A binder for this site on the C2 domain of mouse synaptotagmin-like protein 1 faced a mixed chemical problem: an exposed leucine sat on a loop amid lysines, arginines and backbone groups able to form hydrogen bonds. All structures and binding outcomes described here came from computation, not measurement.

Target sequence: VRGSVLFSLHYEPGTSELRVQVIQCQGLAAARRRRSDPYVKSYLLPDKQSKRKTSVKKRNLNPIFNETLRHSVQQADLPGRVLSLSVWHRESLGRNIFLGEVEVPLDTWNWDSEATWLPL

Starting minibinder: PPPIRASMFSPEDLALIRRVLAEDRAERGLPALAPDLTDDELIALIRAAPGYDDDSFYEYFAEQ

Modelled complex:
């Protein structure tokens, strides 16, 4: 597991959404043959049924996504949640290779923060 | 999306699935698929793979 992910978080009360802007990854491990086809998967734990994911960026160890993933959630419920962002290589037949993850407890998140790098 | 099941696929599709899996296993140096592997067992084997995800399967299959 190598690299880091850049993202930002915004809560929109008007639509009751946590908006996760997945901006980029840098320095990802190669899954096979010195390459990866990465995408980012997002869960708002403990809910594991409402997954969101970015598009796949083929043959890129430093992908730029600039994609916003949206989770429906009441603002009062946010402190009990943990955002999981995981990076995967898309393989064949529904198989994916894990490239790393971060977990972000939302009870202590600084909602005024700018885009943030976290190590995978 | 609903979990994949063998009954969702035509014989042609199941043959494609078997071929892709067999080629991947050969490339990785893994044992060949059992010659008597049933369609249900094939699907179960695919679904049991590390990192498997039904919606990724649907995306993959739509590209074929």
């Amino acid at each position: 597991v190598r690299g880091s992910v850049l993202f930002s978080l915004h809560y929109e009360p008007g639509t009751s959404e946590l908006r996760v802007q997945v901006i980029q990854c840098q320095g990802l491990a190669a899954a096979r043959r010195r390459r990866s086809d990465p995408y980012v998967k997002s869960y708002l734990l403990p809910d594991k049924q409402s997954k969101r994911k970015t598009s796949v960026k083929k043959r890129n160890l430093n992908p730029i996504f600039n994609e916003t993933l949206r989770h429906s959630v009441q603002q009062a419920d946010l402190p009990g949640r943990v955002l999981s962002l995981s990076v995967w290589h898309r393989e064949s037949l529904g198989r994916n290779i894990f490239l790393g993850e971060v977990e972000v407890p939302l009870d202590t998140w600084n909602w005024d923060s700018e885009a943030t790098w976290l190590p995978l | 999306p609903p979990p994949i099941r063998a009954s969702m696929f035509s014989p042609e599709d199941l043959a494609l699935i078997r071929r892709v899996l067999a080629e991947d296993r050969a490339e990785r140096g893994l044992p060949a698929l059992a010659p008597d592997l049933t369609d249900d067992e094939l699907i179960a084997l695919i679904r049991a793979a590390p990192g498997y995800d039904d919606d990724s399967f649907y995306e993959y299959f739509a590209e074929q």

The 64-residue binder surrounded target L93 with side chains from three helices. The loop before its third helix ran along target G94 to N96, and its acidic residues met the surrounding positive charges. Each design was made from, and compared with, the best so far, called the reference.

The first design carried Y60W, in the third helix, where tyrosine lay against target S92 and L93. Predicted affinity rose, and this became the reference. Tryptophan touched the same residues, while binder I17 eased away from target L93. The larger ring probably covered the patch more fully.

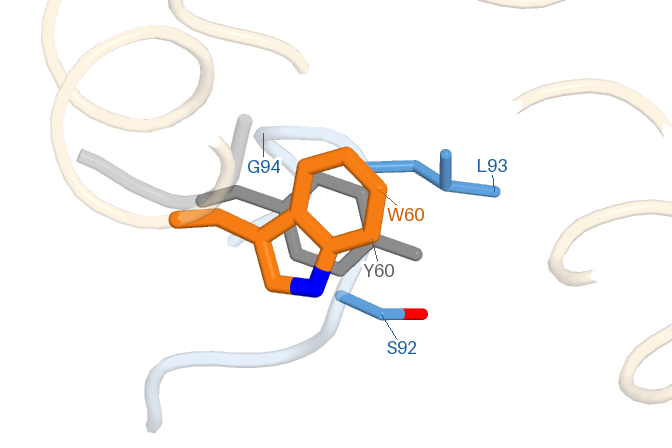
Y60W beside target S92, L93 and G94, with the old side chain gray, the new one orange and target residues blue. Here and below, any dashes link polar atoms that lie close in one sampled model; the text goes by what most predictions agree on, which may be fewer bonds.

Next, D53Q was paired with W60N. In the binder's loop, D53 had formed a salt bridge to target K51 and a backbone hydrogen bond to target G94, while W60 covered target S92 and L93. Computed binding went down sharply. No reliable complex emerged, so the loss of charge and the loss of aromatic surface both remained possible causes.

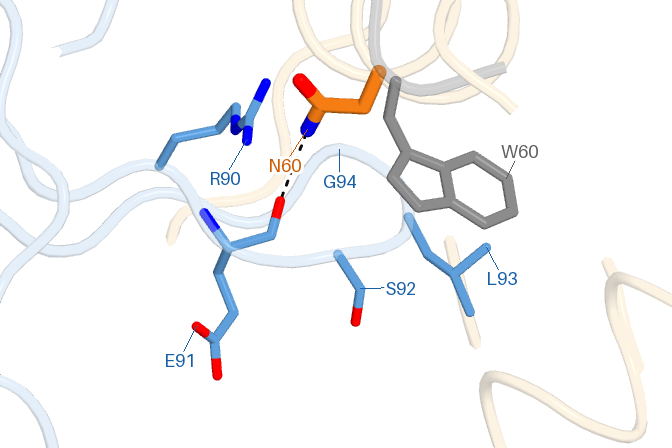
W60N with target R90 through G94.

F57M replaced a third-helix ring that rested on target L93 and G94. Predicted affinity held about level, and the reference stayed. Methionine kept both contacts and binder I17 returned to target L93, suggesting that a flexible nonpolar chain could stand in for the ring.

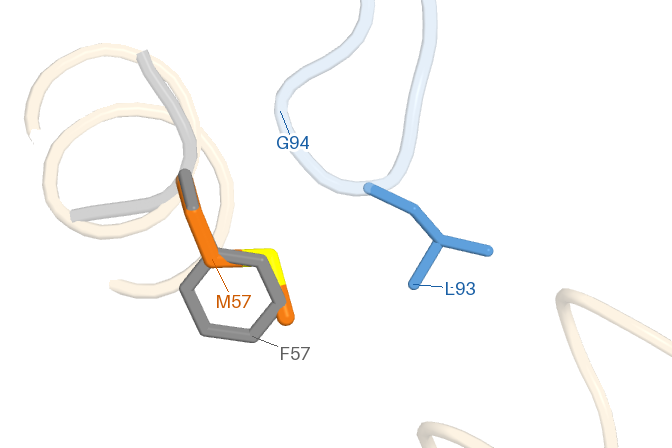
F57M with target L93 and G94.

D55L changed a third-helix aspartate that bridged target K51 and K53. The predicted effect was strongly negative. Leucine only grazed target K51, and binder G51 lost a hydrogen bond to target N96. A hydrocarbon side chain presumably offered little to two positively charged lysines.

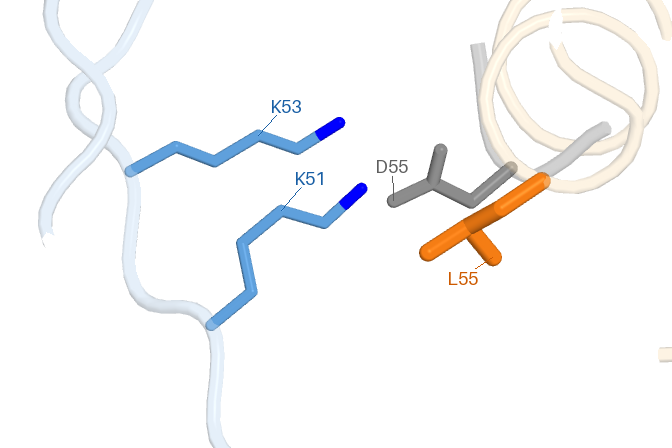
D55L with target K51 and K53.

D55Q and E59Y together altered that aspartate and a nearby glutamate, which also paired with target K53. Predicted affinity fell steeply. Q55 hydrogen-bonded to target K53, Y59 leaned on target R90, and binder E63 gained a salt bridge to target K58. These contacts apparently could not repay the lost charge pairs, though the cost of each replacement was not separated.

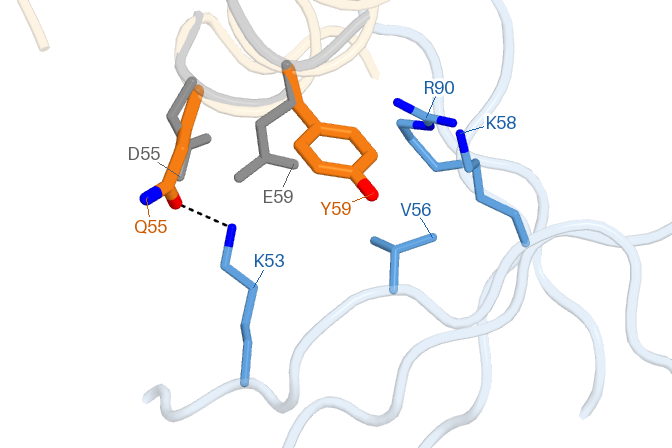
D55Q and E59Y with target K53, V56, K58 and R90, the old binder overlaid on the new pose.

In the binder's loop, Y52N replaced a tyrosine nestled against target L93 and G94. Computed binding went far down. Asparagine hydrogen-bonded to the backbone of both residues, but binder F57 lost contact with target G94. The ring's packing was probably worth more than the new bonds, since polar groups must give up water to bond at an interface.

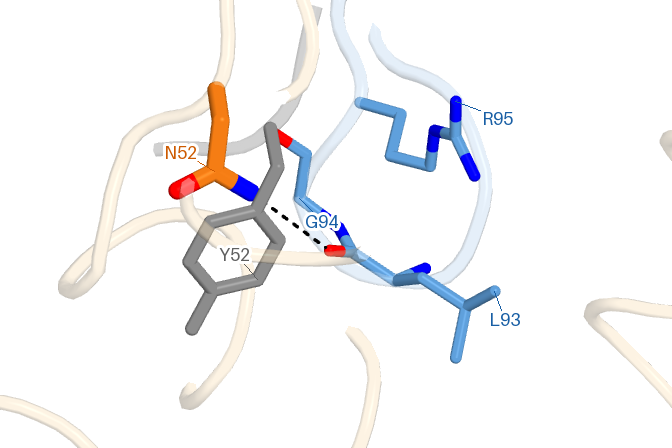
Y52N with target L93, G94 and R95.

Another design combined G51S with W60Y. The loop glycine had bonded through its backbone to target N96, and the tryptophan had covered target S92 and L93. The predicted effect was large and negative. Serine touched target N96 and bonded to its backbone, but glycine's original bonding pattern was gone. Y60 kept the tryptophan's partners, while binder F57 left target G94. Undoing the earlier gain at position 60 likely explained part of the drop.

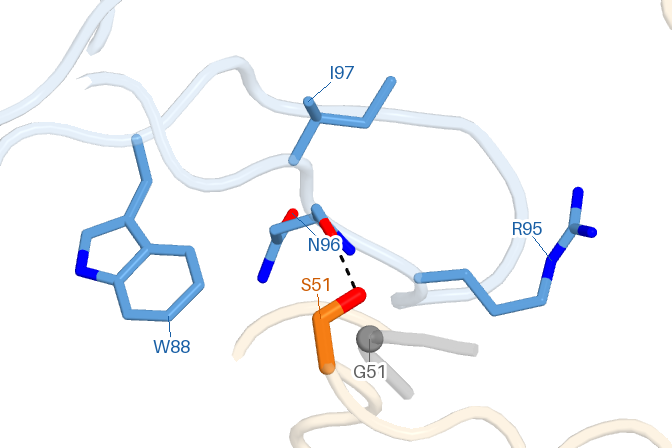
G51S with target W88, R95, N96 and I97.

I17F enlarged a first-helix residue that only brushed target L93. Computed binding was essentially unchanged, and the replacement was not kept. Phenylalanine reached the leucine, binder R28 met target R95, and binder E63 paired with target K58. The contacts did not explain why these additions brought no benefit.

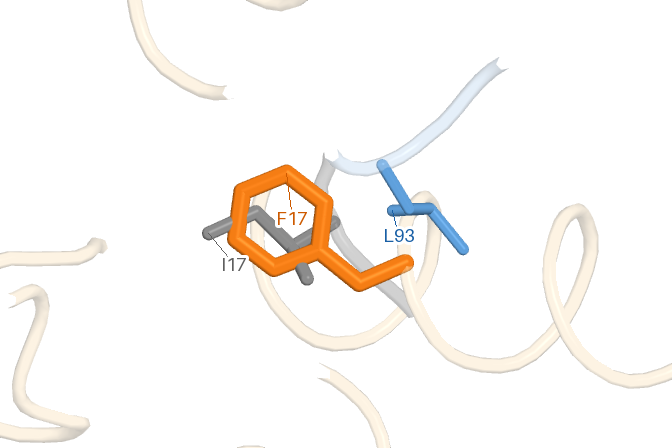
I17F with target L93.

With F57P, the ring lying on target L93 and G94 became proline. Predicted affinity fell heavily, and the binder could not be placed with confidence. Proline lacks the backbone hydrogen used in helical bonding, so it may have distorted the third helix.

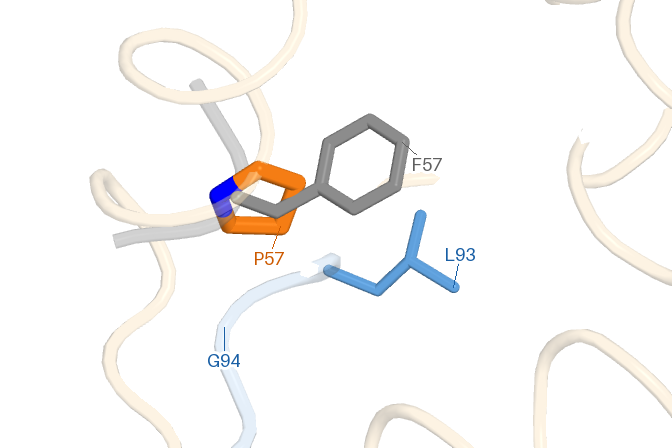
F57P with target L93 and G94.

I46V and F57W changed two neighbours of target L93, a second-helix isoleucine and the phenylalanine that also touched target G94. The predicted effect was roughly neutral, leaving the reference in place. Valine scarcely reached the leucine, whereas tryptophan held it but lost the glycine. Binder R28 exchanged a salt bridge to target E91 for contact with target R95. Either both replacements were tolerated or their effects cancelled.

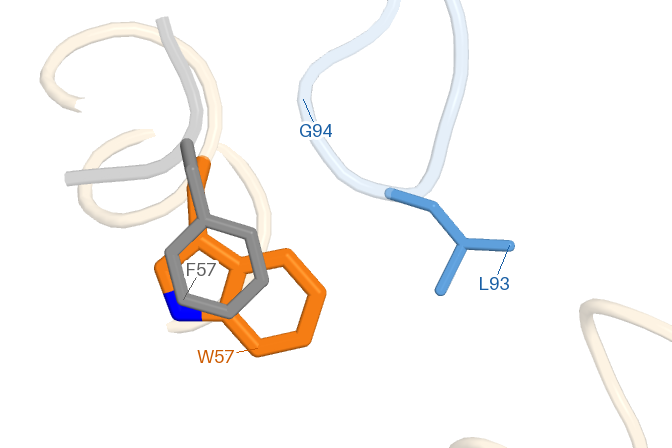
F57W with target L93 and G94.

A49Q lengthened a loop residue that sat against target R95. Computed binding went up, and the new reference carried both Q49 and W60. Glutamine stayed on target R95, joined by binder R28, which gave up its bridge to target E91. Binder E63 also paired with target K58. A longer polar side chain may have suited the exposed arginine better, although the shifts at R28 and E63 had also appeared in designs that gained nothing.

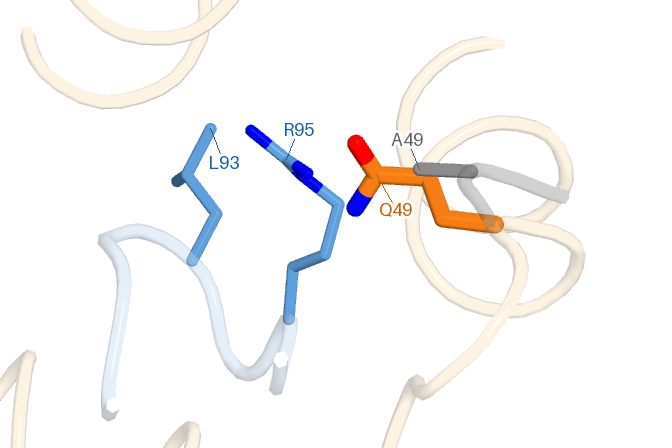
A49Q with target L93 and R95.

G51T came with F57V, altering the glycine bonded to target N96 and the ring over target L93 and G94. Predicted affinity fell. Threonine kept the backbone bonds and added contacts with target W88 and N96, and valine retained the ring's partners. Binder Q49 bonded to the backbone of target L93, but binder Y52 lost that leucine, and target K53 switched from binder D55 to D53. Those losses, or valine's poor fit to helices, could have outweighed the additions.

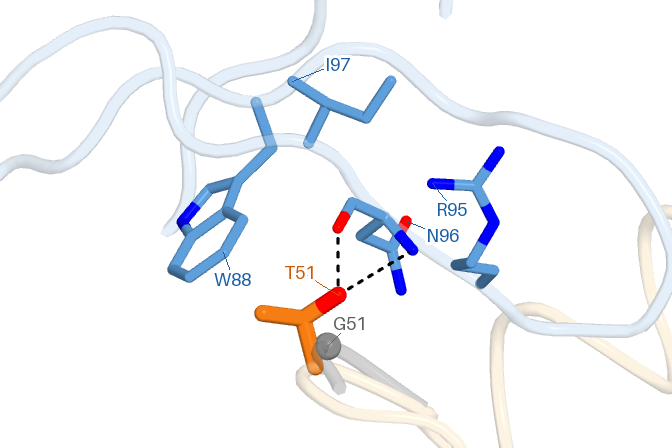
G51T with target W88, R95, N96 and I97.

D53N removed the charge from the loop residue that paired with target K51 and bonded to the backbone of target G94. The predicted effect was negative. The backbone bond survived, but the salt bridge disappeared, as did the one between binder D55 and target K53. Because asparagine closely matches aspartate in shape, charge was the likely cause.

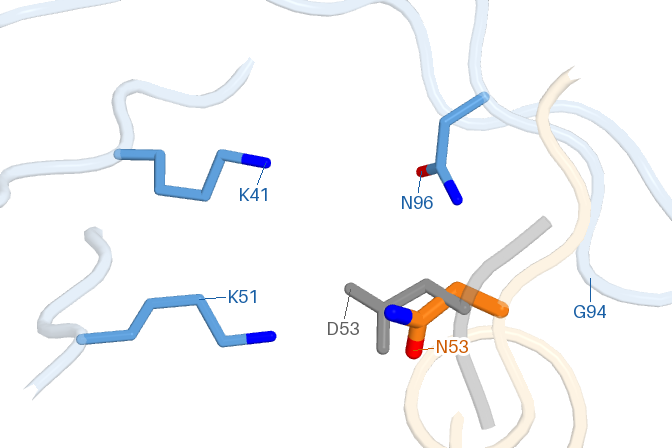
D53N with target K41, K51, G94 and N96.

W60Y was then made alone, at the position covering target S92 and L93. Computed binding went down. Tyrosine touched both residues, though binder E63 lost its bridge to target K58. This agreed with the first design and again suggested an advantage for the larger ring.

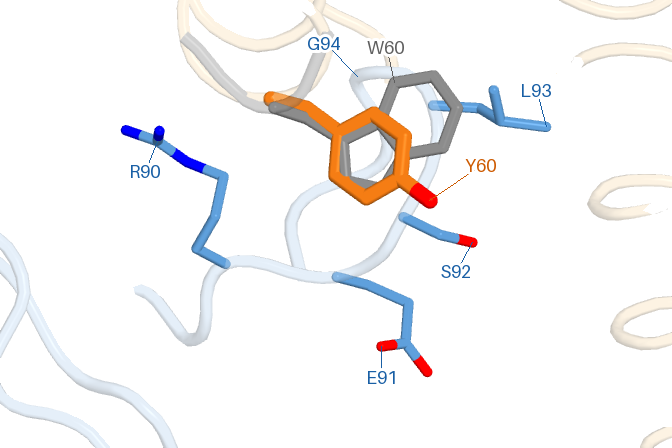
W60Y with target R90 through G94.

L21Q and G51H replaced a first-helix leucine touching target L93 and the loop glycine bonded to target N96. Predicted affinity rose, and both entered the reference. Glutamine still touched target L93, and binder Q49 gained a bond to that residue's backbone. Histidine preserved glycine's backbone bonds while lying against target W88 and N96. Its flat ring may have added useful surface, but threonine had also reached both residues, and neither L21Q nor G51H was tested alone.

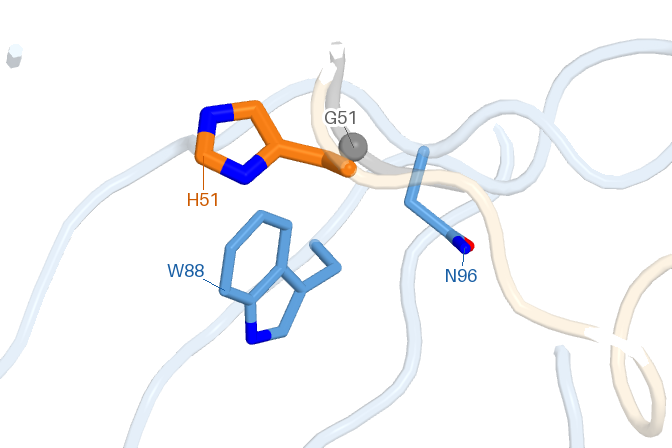
G51H with target W88 and N96.

Y52D and W60Y changed two rings flanking target L93, the first also touching target G94 and the second target S92. Computed binding dropped sharply, and no trustworthy arrangement of the complex was found. Lost packing was a plausible cause, given the earlier results at both positions.

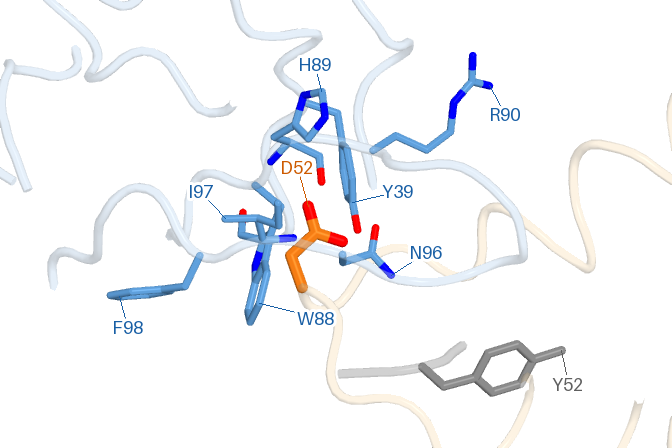
Y52D overlaid on the earlier design's pose, with target residues including Y39, W88, R90 and N96.

The best design overall carried L21Q, A49Q, G51H and Y60W. Its predicted affinity was far above that of the start, and its interface was modelled with confidence.

Final sequence: PPPIRASMFSPEDLALIRRVQAEDRAERGLPALAPDLTDDELIALIRAQPHYDDDSFYEWFAEQ

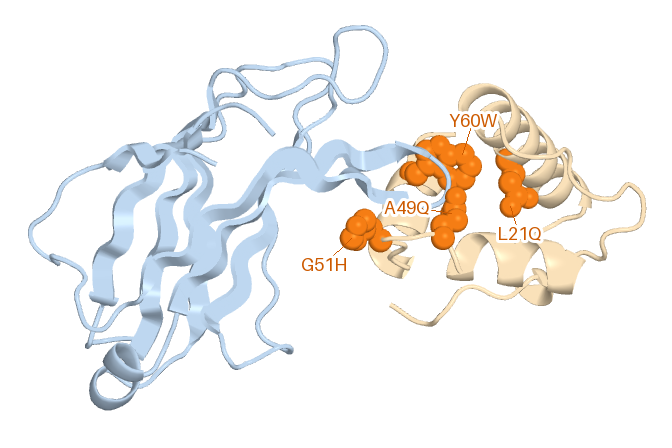
The final complex, with the target pale blue, the binder pale orange and side chains that differ from the start as orange spheres.

The predictions favored a binder that enclosed target L93, with an aromatic ring at binder position 52 and tryptophan over tyrosine at 60, supported by V20, Q21, I46 and F57. Position 57 accepted methionine as well as phenylalanine, and extra bulk at 17 brought no gain. Along the loop, they favored glutamine at 49 against target R95 and backbone bonds from positions 51 and 53 to target N96 and G94. Histidine at 51 was supported only in combination with glutamine at 21.

Around that core, the predictions favored negative charge at binder positions 53 and 55, facing target K51 and K53, with binder D24, E27, E59 and E63 supplying further salt bridges. The changes to avoid were neutralizing D53 or D55, trading the rings at 52 or 60 for small polar side chains, and placing proline at 57.